Researcher: This site on ferredoxin mixes greasy side chains with arginines, across strands, loops and a short stretch of helix. A binder has to cover nonpolar surface while compensating any polar groups it strips of water.

The target sequence is: MAFQRVGLSTRLFDRRPAVVTWVQGRPVLVARVEGQLYAIEAVCAHMGCVLLTETDGYRAVCPAHGAAYDLRTGALLQPAAVHPERSCGESNLSLPLPTYPARDVDGFLEVDLGG

The starting minibinder, 75 residues long, is: NVILFMEIPEYTDPDYAKKLLKPLKEVPDIEDQIIIIKFAMVQLREMARKDKKYKKIAEKHLKELEKYLKELEKQ

Here is the predicted structure of the unmutated complex.
Amino acid sequence: MAFQRVGLSTRLFDRRPAVVTWVQGRPVLVARVEGQLYAIEAVCAHMGCVLLTETDGYRAVCPAHGAAYDLRTGALLQPAAVHPERSCGESNLSLPLPTYPARDVDGFLEVDLGG
Amino acid sequence: NVILFMEIPEYTDPDYAKKLLKPLKEVPDIEDQIIIIKFAMVQLREMARKDKKYKKIAEKHLKELEKYLKELEKQ
């Protein structure tokens, strides 16, 4: 278990609730909610290739069809409104979505992908 | 509710500055660009102090980033 620097300033969360960035080549949605940082797999489990790019409180939301996941646990909170007509990939179709510890160390965003 | 998308290259990448600046220029909000590039420069300086093998490469990256930051601050 090791936190790593993502190379982004946590001051970005003063301007927006969340960012999507890549950590060790994997897309991760990082959000600040009520002063705490949360990190979750950004690939939506519904289609496997659409990124979670919206948040609503503790909910990470897929823009394509509205699937929503709990930022704290990765649990599916709201299923997608439509079935996908095609699959974009094989990864990240499992639930709950992986979540990762995230923290602010002197303005540096750090995430622990486990390991 | 605008989400920022940005992949940050590894500081040890010999092409770090090029790989950072290319996607950075696509970030629409100039204040976000300034926050990101200034922070990258802080990180480069810190890593150069900790890793003497990296110092020369980091200074090259810093020079490229400083050039672009000056252009951003004129806007």
């Amino acid at each position: 278990m090791a936190f790593q620097r993502v190379g982004l300033s946590t001051r970005l969360f003063d301007r927006r609730p969340a960012v999507v960035t890549w950590v060790q080549g994997r897309p991760v949605l990082v959000a600040r909610v009520e002063g705490q940082l949360y990190a979750i797999e950004a690939v939506c489990a519904h289609m496997g290739c659409v990124l979670l790019t919206e948040t609503d409180g503790y909910r990470a939301v897929c823009p394509a069809h509205g699937a929503a996941y709990d930022l704290r646990t990765g649990a599916l909170l709201q299923p997608a409104a439509v079935h996908p007509e095609r699959s974009c990939g094989e990864s990240n179709l499992s639930l709950p979505l992986p979540t990762y510890p995230a923290r602010d160390v002197d303005g540096f965003l750090e995430v622990d992908l486990g390991g | 509710n605008v989400i920022l998308f940005m992949e940050i290259p590894e500081y040890t990448d010999p092409d770090y500055a090029k790989k950072l600046l290319k996607p950075l220029k696509e970030v629409p909000d100039i204040e976000d660009q300034i926050i990101i590039i200034k922070f990258a420069m802080v990180q480069l300086r810190e890593m150069a102090r900790k890793d003497k093998k990296y110092k020369k490469i980091a200074e090259k990256h810093l020079k490229e980033l400083e050039k672009y930051l000056k252009e951003l601050e004129k806007q």

What kind of evidence do we have?

Modeller: Every structure and binding outcome here is a computed prediction, with no assay behind it. Each mutant is made from, and compared with, the best design so far, which we call the incumbent.

Researcher: Is the F5V mutant, changed in the binder's N-terminal loop, predicted to bind less well than the start?

Modeller: No, it is predicted to bind far better, and becomes the incumbent. The start cannot be placed reliably on the target, whereas the mutant docks with V5 against target V20 and W22. Valine is compact and favors an extended backbone, so it may fit these strand residues where phenylalanine is too bulky.

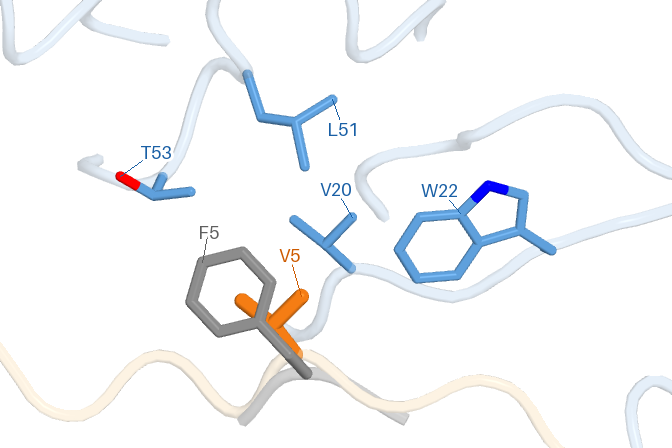
F5V with target V20, W22, L51 and T53; in close-ups the old side chain is gray, the new one orange and target residues blue. Dashes in these pictures mark polar contacts in a single prediction; the text follows the consensus of the predictions, so the two can differ.

Researcher: For L4V with D29T, both in binder loops, which way does predicted binding move?

Modeller: Sharply downward, so the incumbent stays. L4 rests on target V19 and makes a backbone hydrogen bond with target V20, while D29 forms a salt bridge with target R15. The mutant has no dependable pose. Either the shorter side chain or the lost charge could be responsible.

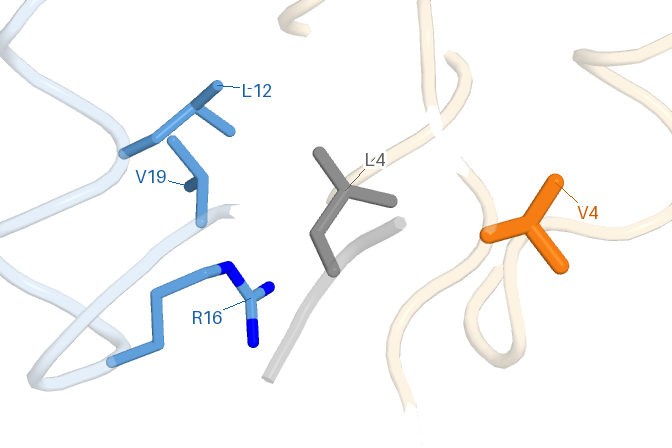
L4V, with the mutant laid onto the earlier pose, beside target L12, R16 and V19.

Researcher: Following E46Y, in the binder's second helix, how does the mutant compare with the incumbent?

Modeller: It is predicted to bind worse and is dropped. E46 forms a salt bridge with target R5, while tyrosine finds no lasting partner. The negative charge seems to be what this spot rewards.

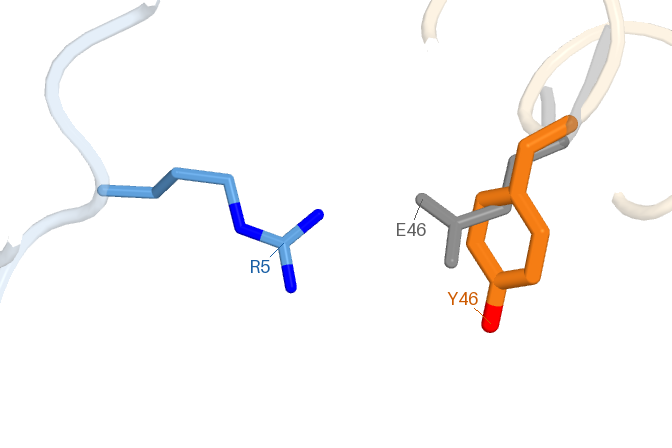
E46Y beside target R5.

Researcher: Does M6I, in the N-terminal loop, weaken predicted binding?

Modeller: No, modelled binding improves, and the swap is kept. Both residues hydrogen-bond through their backbone to target V20 and T21, but isoleucine also nestles against target L8. Its branched shape plausibly adds nonpolar contact while preserving the backbone pairing.

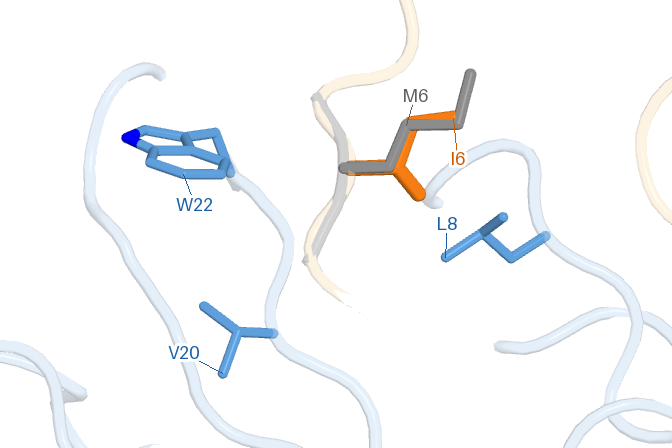
M6I with target L8, V20 and W22.

Researcher: What is the direction of any change for E7L with I8V, further along that loop?

Modeller: Downward: predicted binding deteriorates, and neither is kept. Binder position 7 still lies against target W22, and position 8 against target G7 and L8. With the partners unchanged, the contacts do not explain the loss.

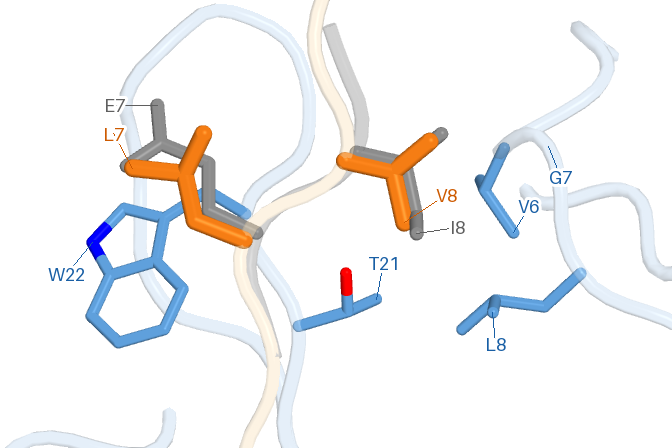
E7L and I8V with target V6, G7, L8, T21 and W22.

Researcher: After L4Y in the loop and I35L in the second helix, how does the binder compare?

Modeller: It is expected to bind far worse, so the incumbent stands. L4 and I35 both lean on target L12, and L4 also engages target V19 and V20. The mutant sits differently, with Y4 only grazing target W22, V23 and G25, and L35 meeting target W22. The nonpolar cluster around target L12 may be sensitive to shape, though neither swap can be blamed individually.

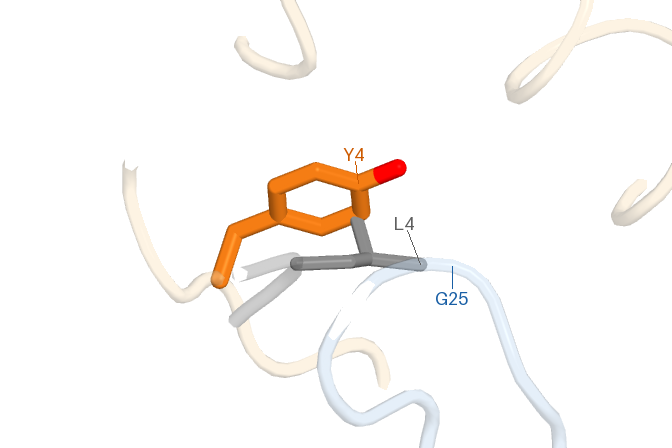
L4Y near target G25, with the old binder laid onto the new pose.

Researcher: Is the E46L mutant expected to bind less well than the incumbent?

Modeller: Yes, less well in the prediction, and E46 stays. Leucine gives up the salt bridge with target R5 and makes no stable contact in exchange. It suits a helix, so lost charge is a likelier cause than a disturbed fold.

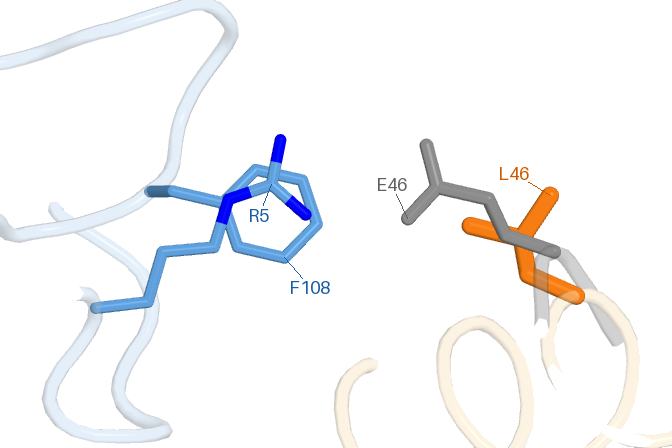
E46L with target R5 and F108.

Researcher: For V2N with I3V, near the binder's N-terminus, which way does binding go?

Modeller: Upward: predicted binding improves, and both swaps carry forward. V2 has a backbone hydrogen bond to target R16, whereas N2 sits against target P17 and hydrogen-bonds to target T55, including its backbone. V3 retains the contacts of I3 with target A18, V19 and T53 and adds target L29 and E54. Elsewhere, binder L4 gains backbone pairing with target A18, and binder I35 reaches target R15. The segment appears better seated, but the credit belongs to the pair.

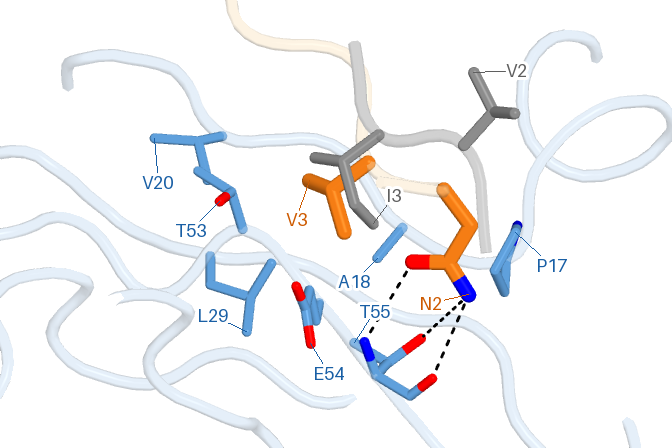
V2N and I3V with target P17, A18, V20, L29, T53, E54 and T55.

Researcher: Following I35W in the second helix, where does the mutant stand?

Modeller: Its predicted binding is far worse, and it is discarded. I35 fits against target L12 and R15. Tryptophan lies on target R11 instead, and binder L4 loses target L12 as well. The large ring probably cannot fit the space that isoleucine fills.

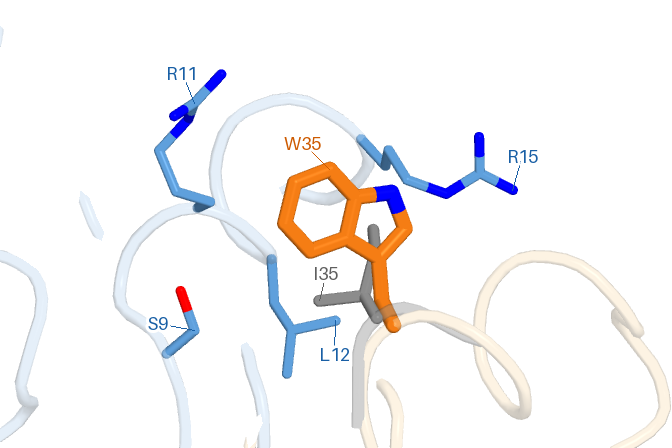
I35W with target S9, R11, L12 and R15.

Researcher: Does the loop swap V3Q reduce predicted binding?

Modeller: No, it comes out about the same, and the incumbent keeps V3. Valine touches target A18, V19, L29, T53 and E54, of which glutamine retains only T53. Binder L4 also loses its backbone bond with target A18, and binder I6 its contact with target L8. The contacts do not explain why this costs so little.

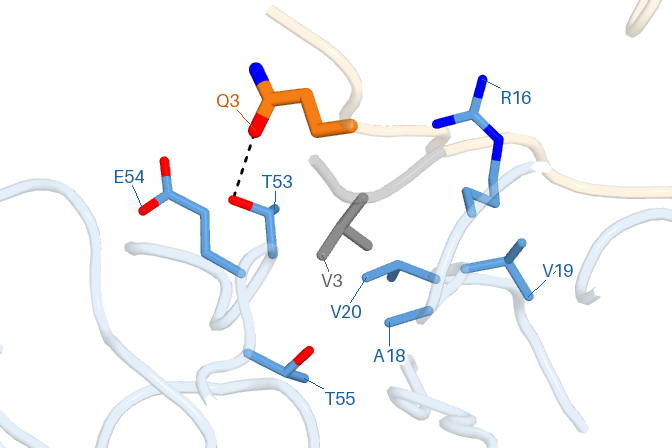
V3Q with target R16, A18, V19, V20, T53, E54 and T55.

Researcher: For F39A, in the second helix, what is the direction of any change?

Modeller: There is essentially none in predicted binding, so F39 stays. Its ring spans target G7, L8, S9, G107 and F108, while alanine reaches only S9 and F108. Binder N2 loses target P17, but binder V42 gains target F108, which may partly compensate. A broad contact need not be an essential one.

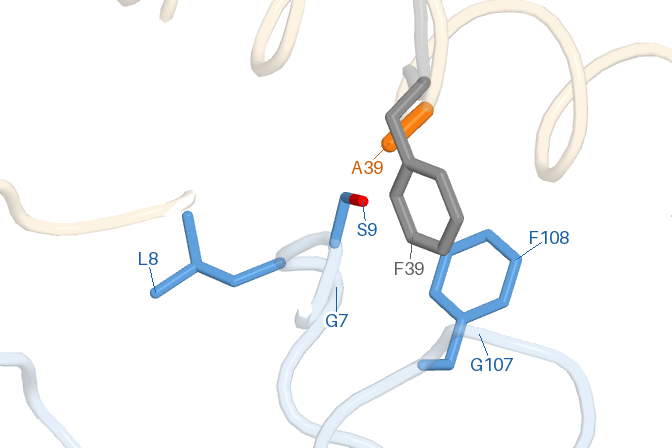
F39A with target G7, L8, S9, G107 and F108.

Researcher: With E46V, how does the binder compare with the incumbent?

Modeller: It is modelled to bind worse and is not kept. The salt bridge with target R5 goes, and valine merely brushes target Q24. Binder I6 and I8 come off target L8, and I8 off target G7. New contacts from binder V3 to target V20 and binder D29 to target R15, plus a salt bridge from binder E31 to target R11, do not make up the difference. Tyrosine, leucine and valine all lack the charge, which is the likely common cause.

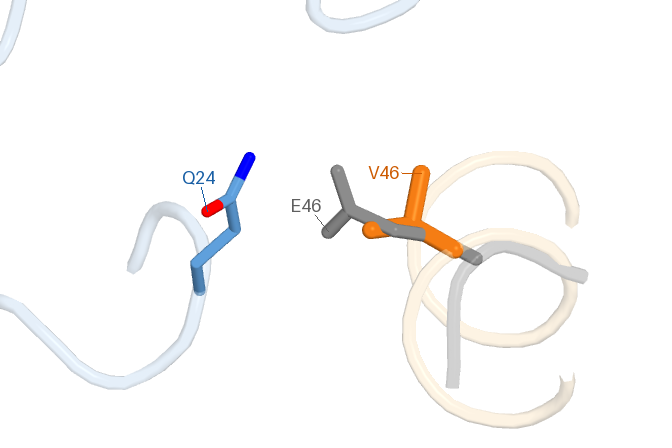
E46V near target Q24, with the old binder laid onto the new pose.

Researcher: Is the I35Q mutant predicted to bind less well?

Modeller: Yes, far less well, so I35 remains. Glutamine leaves target L12 and R15 for target S9. Binder L4 loses target L12 and V19, and binder I8 loses target G7, although binder I6, D29 and F39 pick up target V19, R15 and V6, respectively. A polar amide is presumably a poor cover for the leucine surface that isoleucine shields.

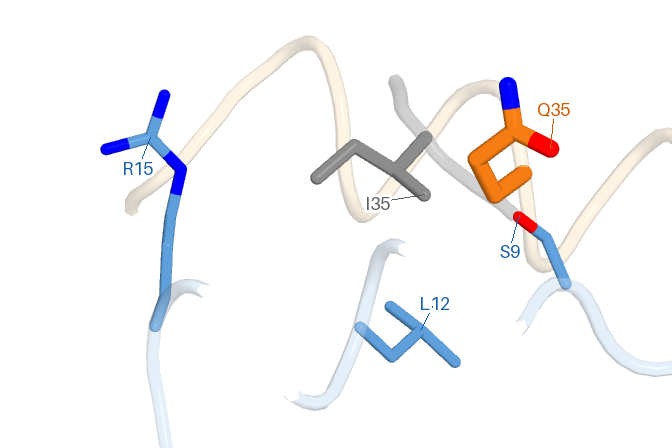
I35Q with target S9, L12 and R15.

Researcher: Which way does N1Y, at the binder's very tip, shift things?

Modeller: Steeply downward in predicted binding, and the incumbent holds. N1 only skims target T53 and E54, and tyrosine makes no persistent contact. Losing so little hardly explains so large a drop, though the ring may be hard to accommodate there.

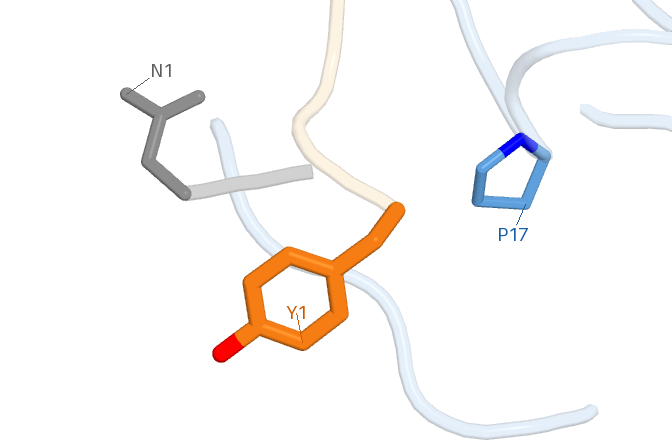
N1Y near target P17, with the old binder laid onto the new pose.

Researcher: Following E31D in the second helix, how does binding compare?

Modeller: It is predicted to be comparable, and E31 stays. Both residues lie against target R15, and the shorter aspartate adds a salt bridge to it. Exposed ion pairs often gain little over contact with water, which may be the case here.

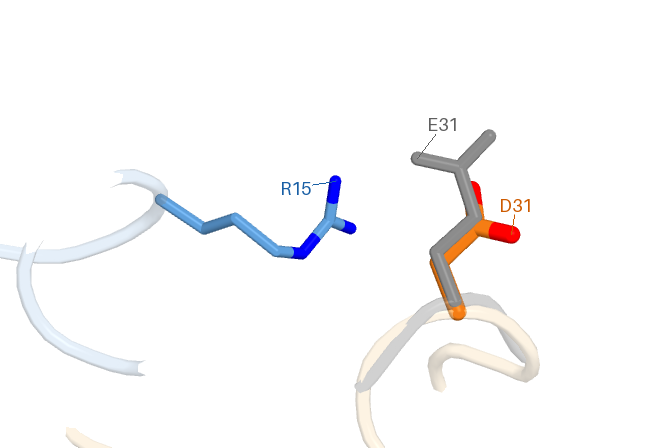
E31D beside target R15.

Researcher: Does the N1S mutant bind less well in the prediction?

Modeller: No, it is predicted to bind better, and becomes the incumbent. Where asparagine makes glancing contact with target T53 and E54, serine hydrogen-bonds to the backbone of target T53. Taken with the tyrosine result, this suggests that the tip suits a small polar residue able to approach the strand closely.

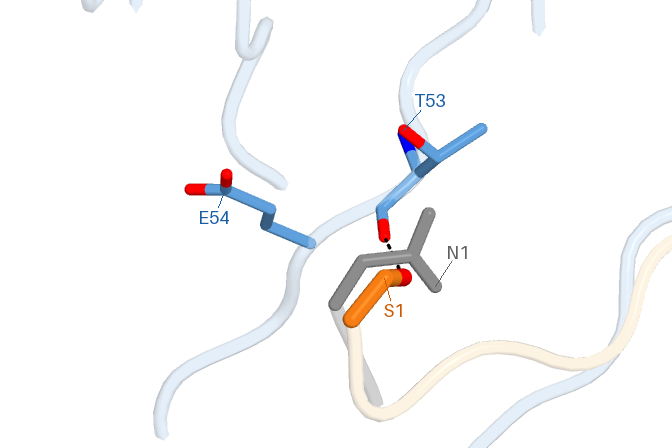
N1S with target T53 and E54.

Researcher: For T12K in the binder's loop with K38E in its second helix, is there a shift either way?

Modeller: Predicted binding is about level, and neither is adopted. Neither position holds onto the target before or after. Binder V3 registers a contact with target L29, to no evident benefit.

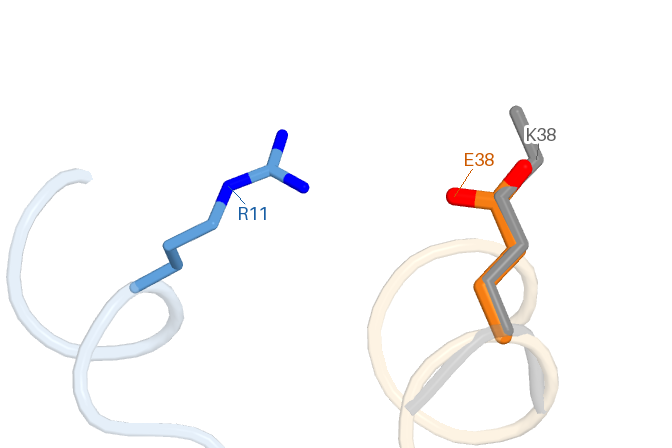
K38E with target R11.

Researcher: Which design is best overall?

Modeller: The one carrying N1S, V2N, I3V, F5V and M6I. It has a confidently modelled interface and is predicted to bind far better than the start.

Its sequence is: SNVLVIEIPEYTDPDYAKKLLKPLKEVPDIEDQIIIIKFAMVQLREMARKDKKYKKIAEKHLKELEKYLKELEKQ

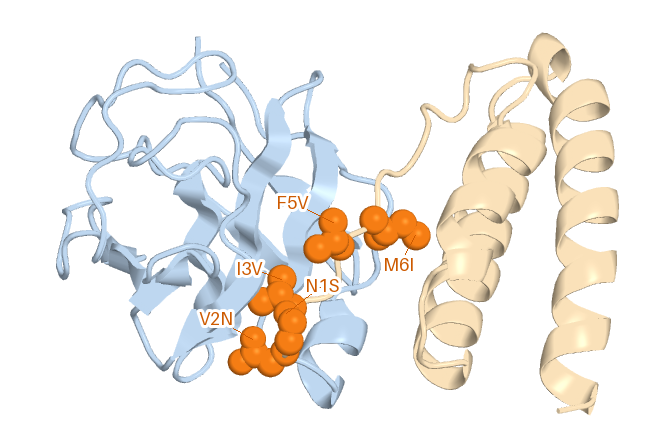
The whole final complex, with the target pale blue, the binder pale orange and side chains that differ from the start as orange spheres.

Researcher: What does this target want from a binder?

Modeller: The predictions favor an N-terminal segment lying along the target's strand, with binder L4 and I6 pairing backbone to backbone across target A18 to V20. They favor a small hydrogen-bonding residue at binder position 1, compact valine at 5 against target V20 and W22, and branched isoleucine at 6 against target L8. Binder N2 and V3 help as a pair, although position 3 also accepts glutamine.

On the second helix, they favor a medium-sized nonpolar residue at 35, where isoleucine joins binder L4 and I36 around target L12, and an acid at 46 facing target R5. Binder D29 and D32 form salt bridges with target R15, and D32 with target R16 too, though neither is tested alone. The ring of binder F39 appears dispensable, and either acid serves at 31.

The predictions argue against aromatic bulk at binder positions 1, 5 and 35, a polar amide at 35, and uncharged residues at 46. Binder L4, E7, I8 and D29 are also safest left alone, with the caveat that the evidence for them comes only from paired swaps.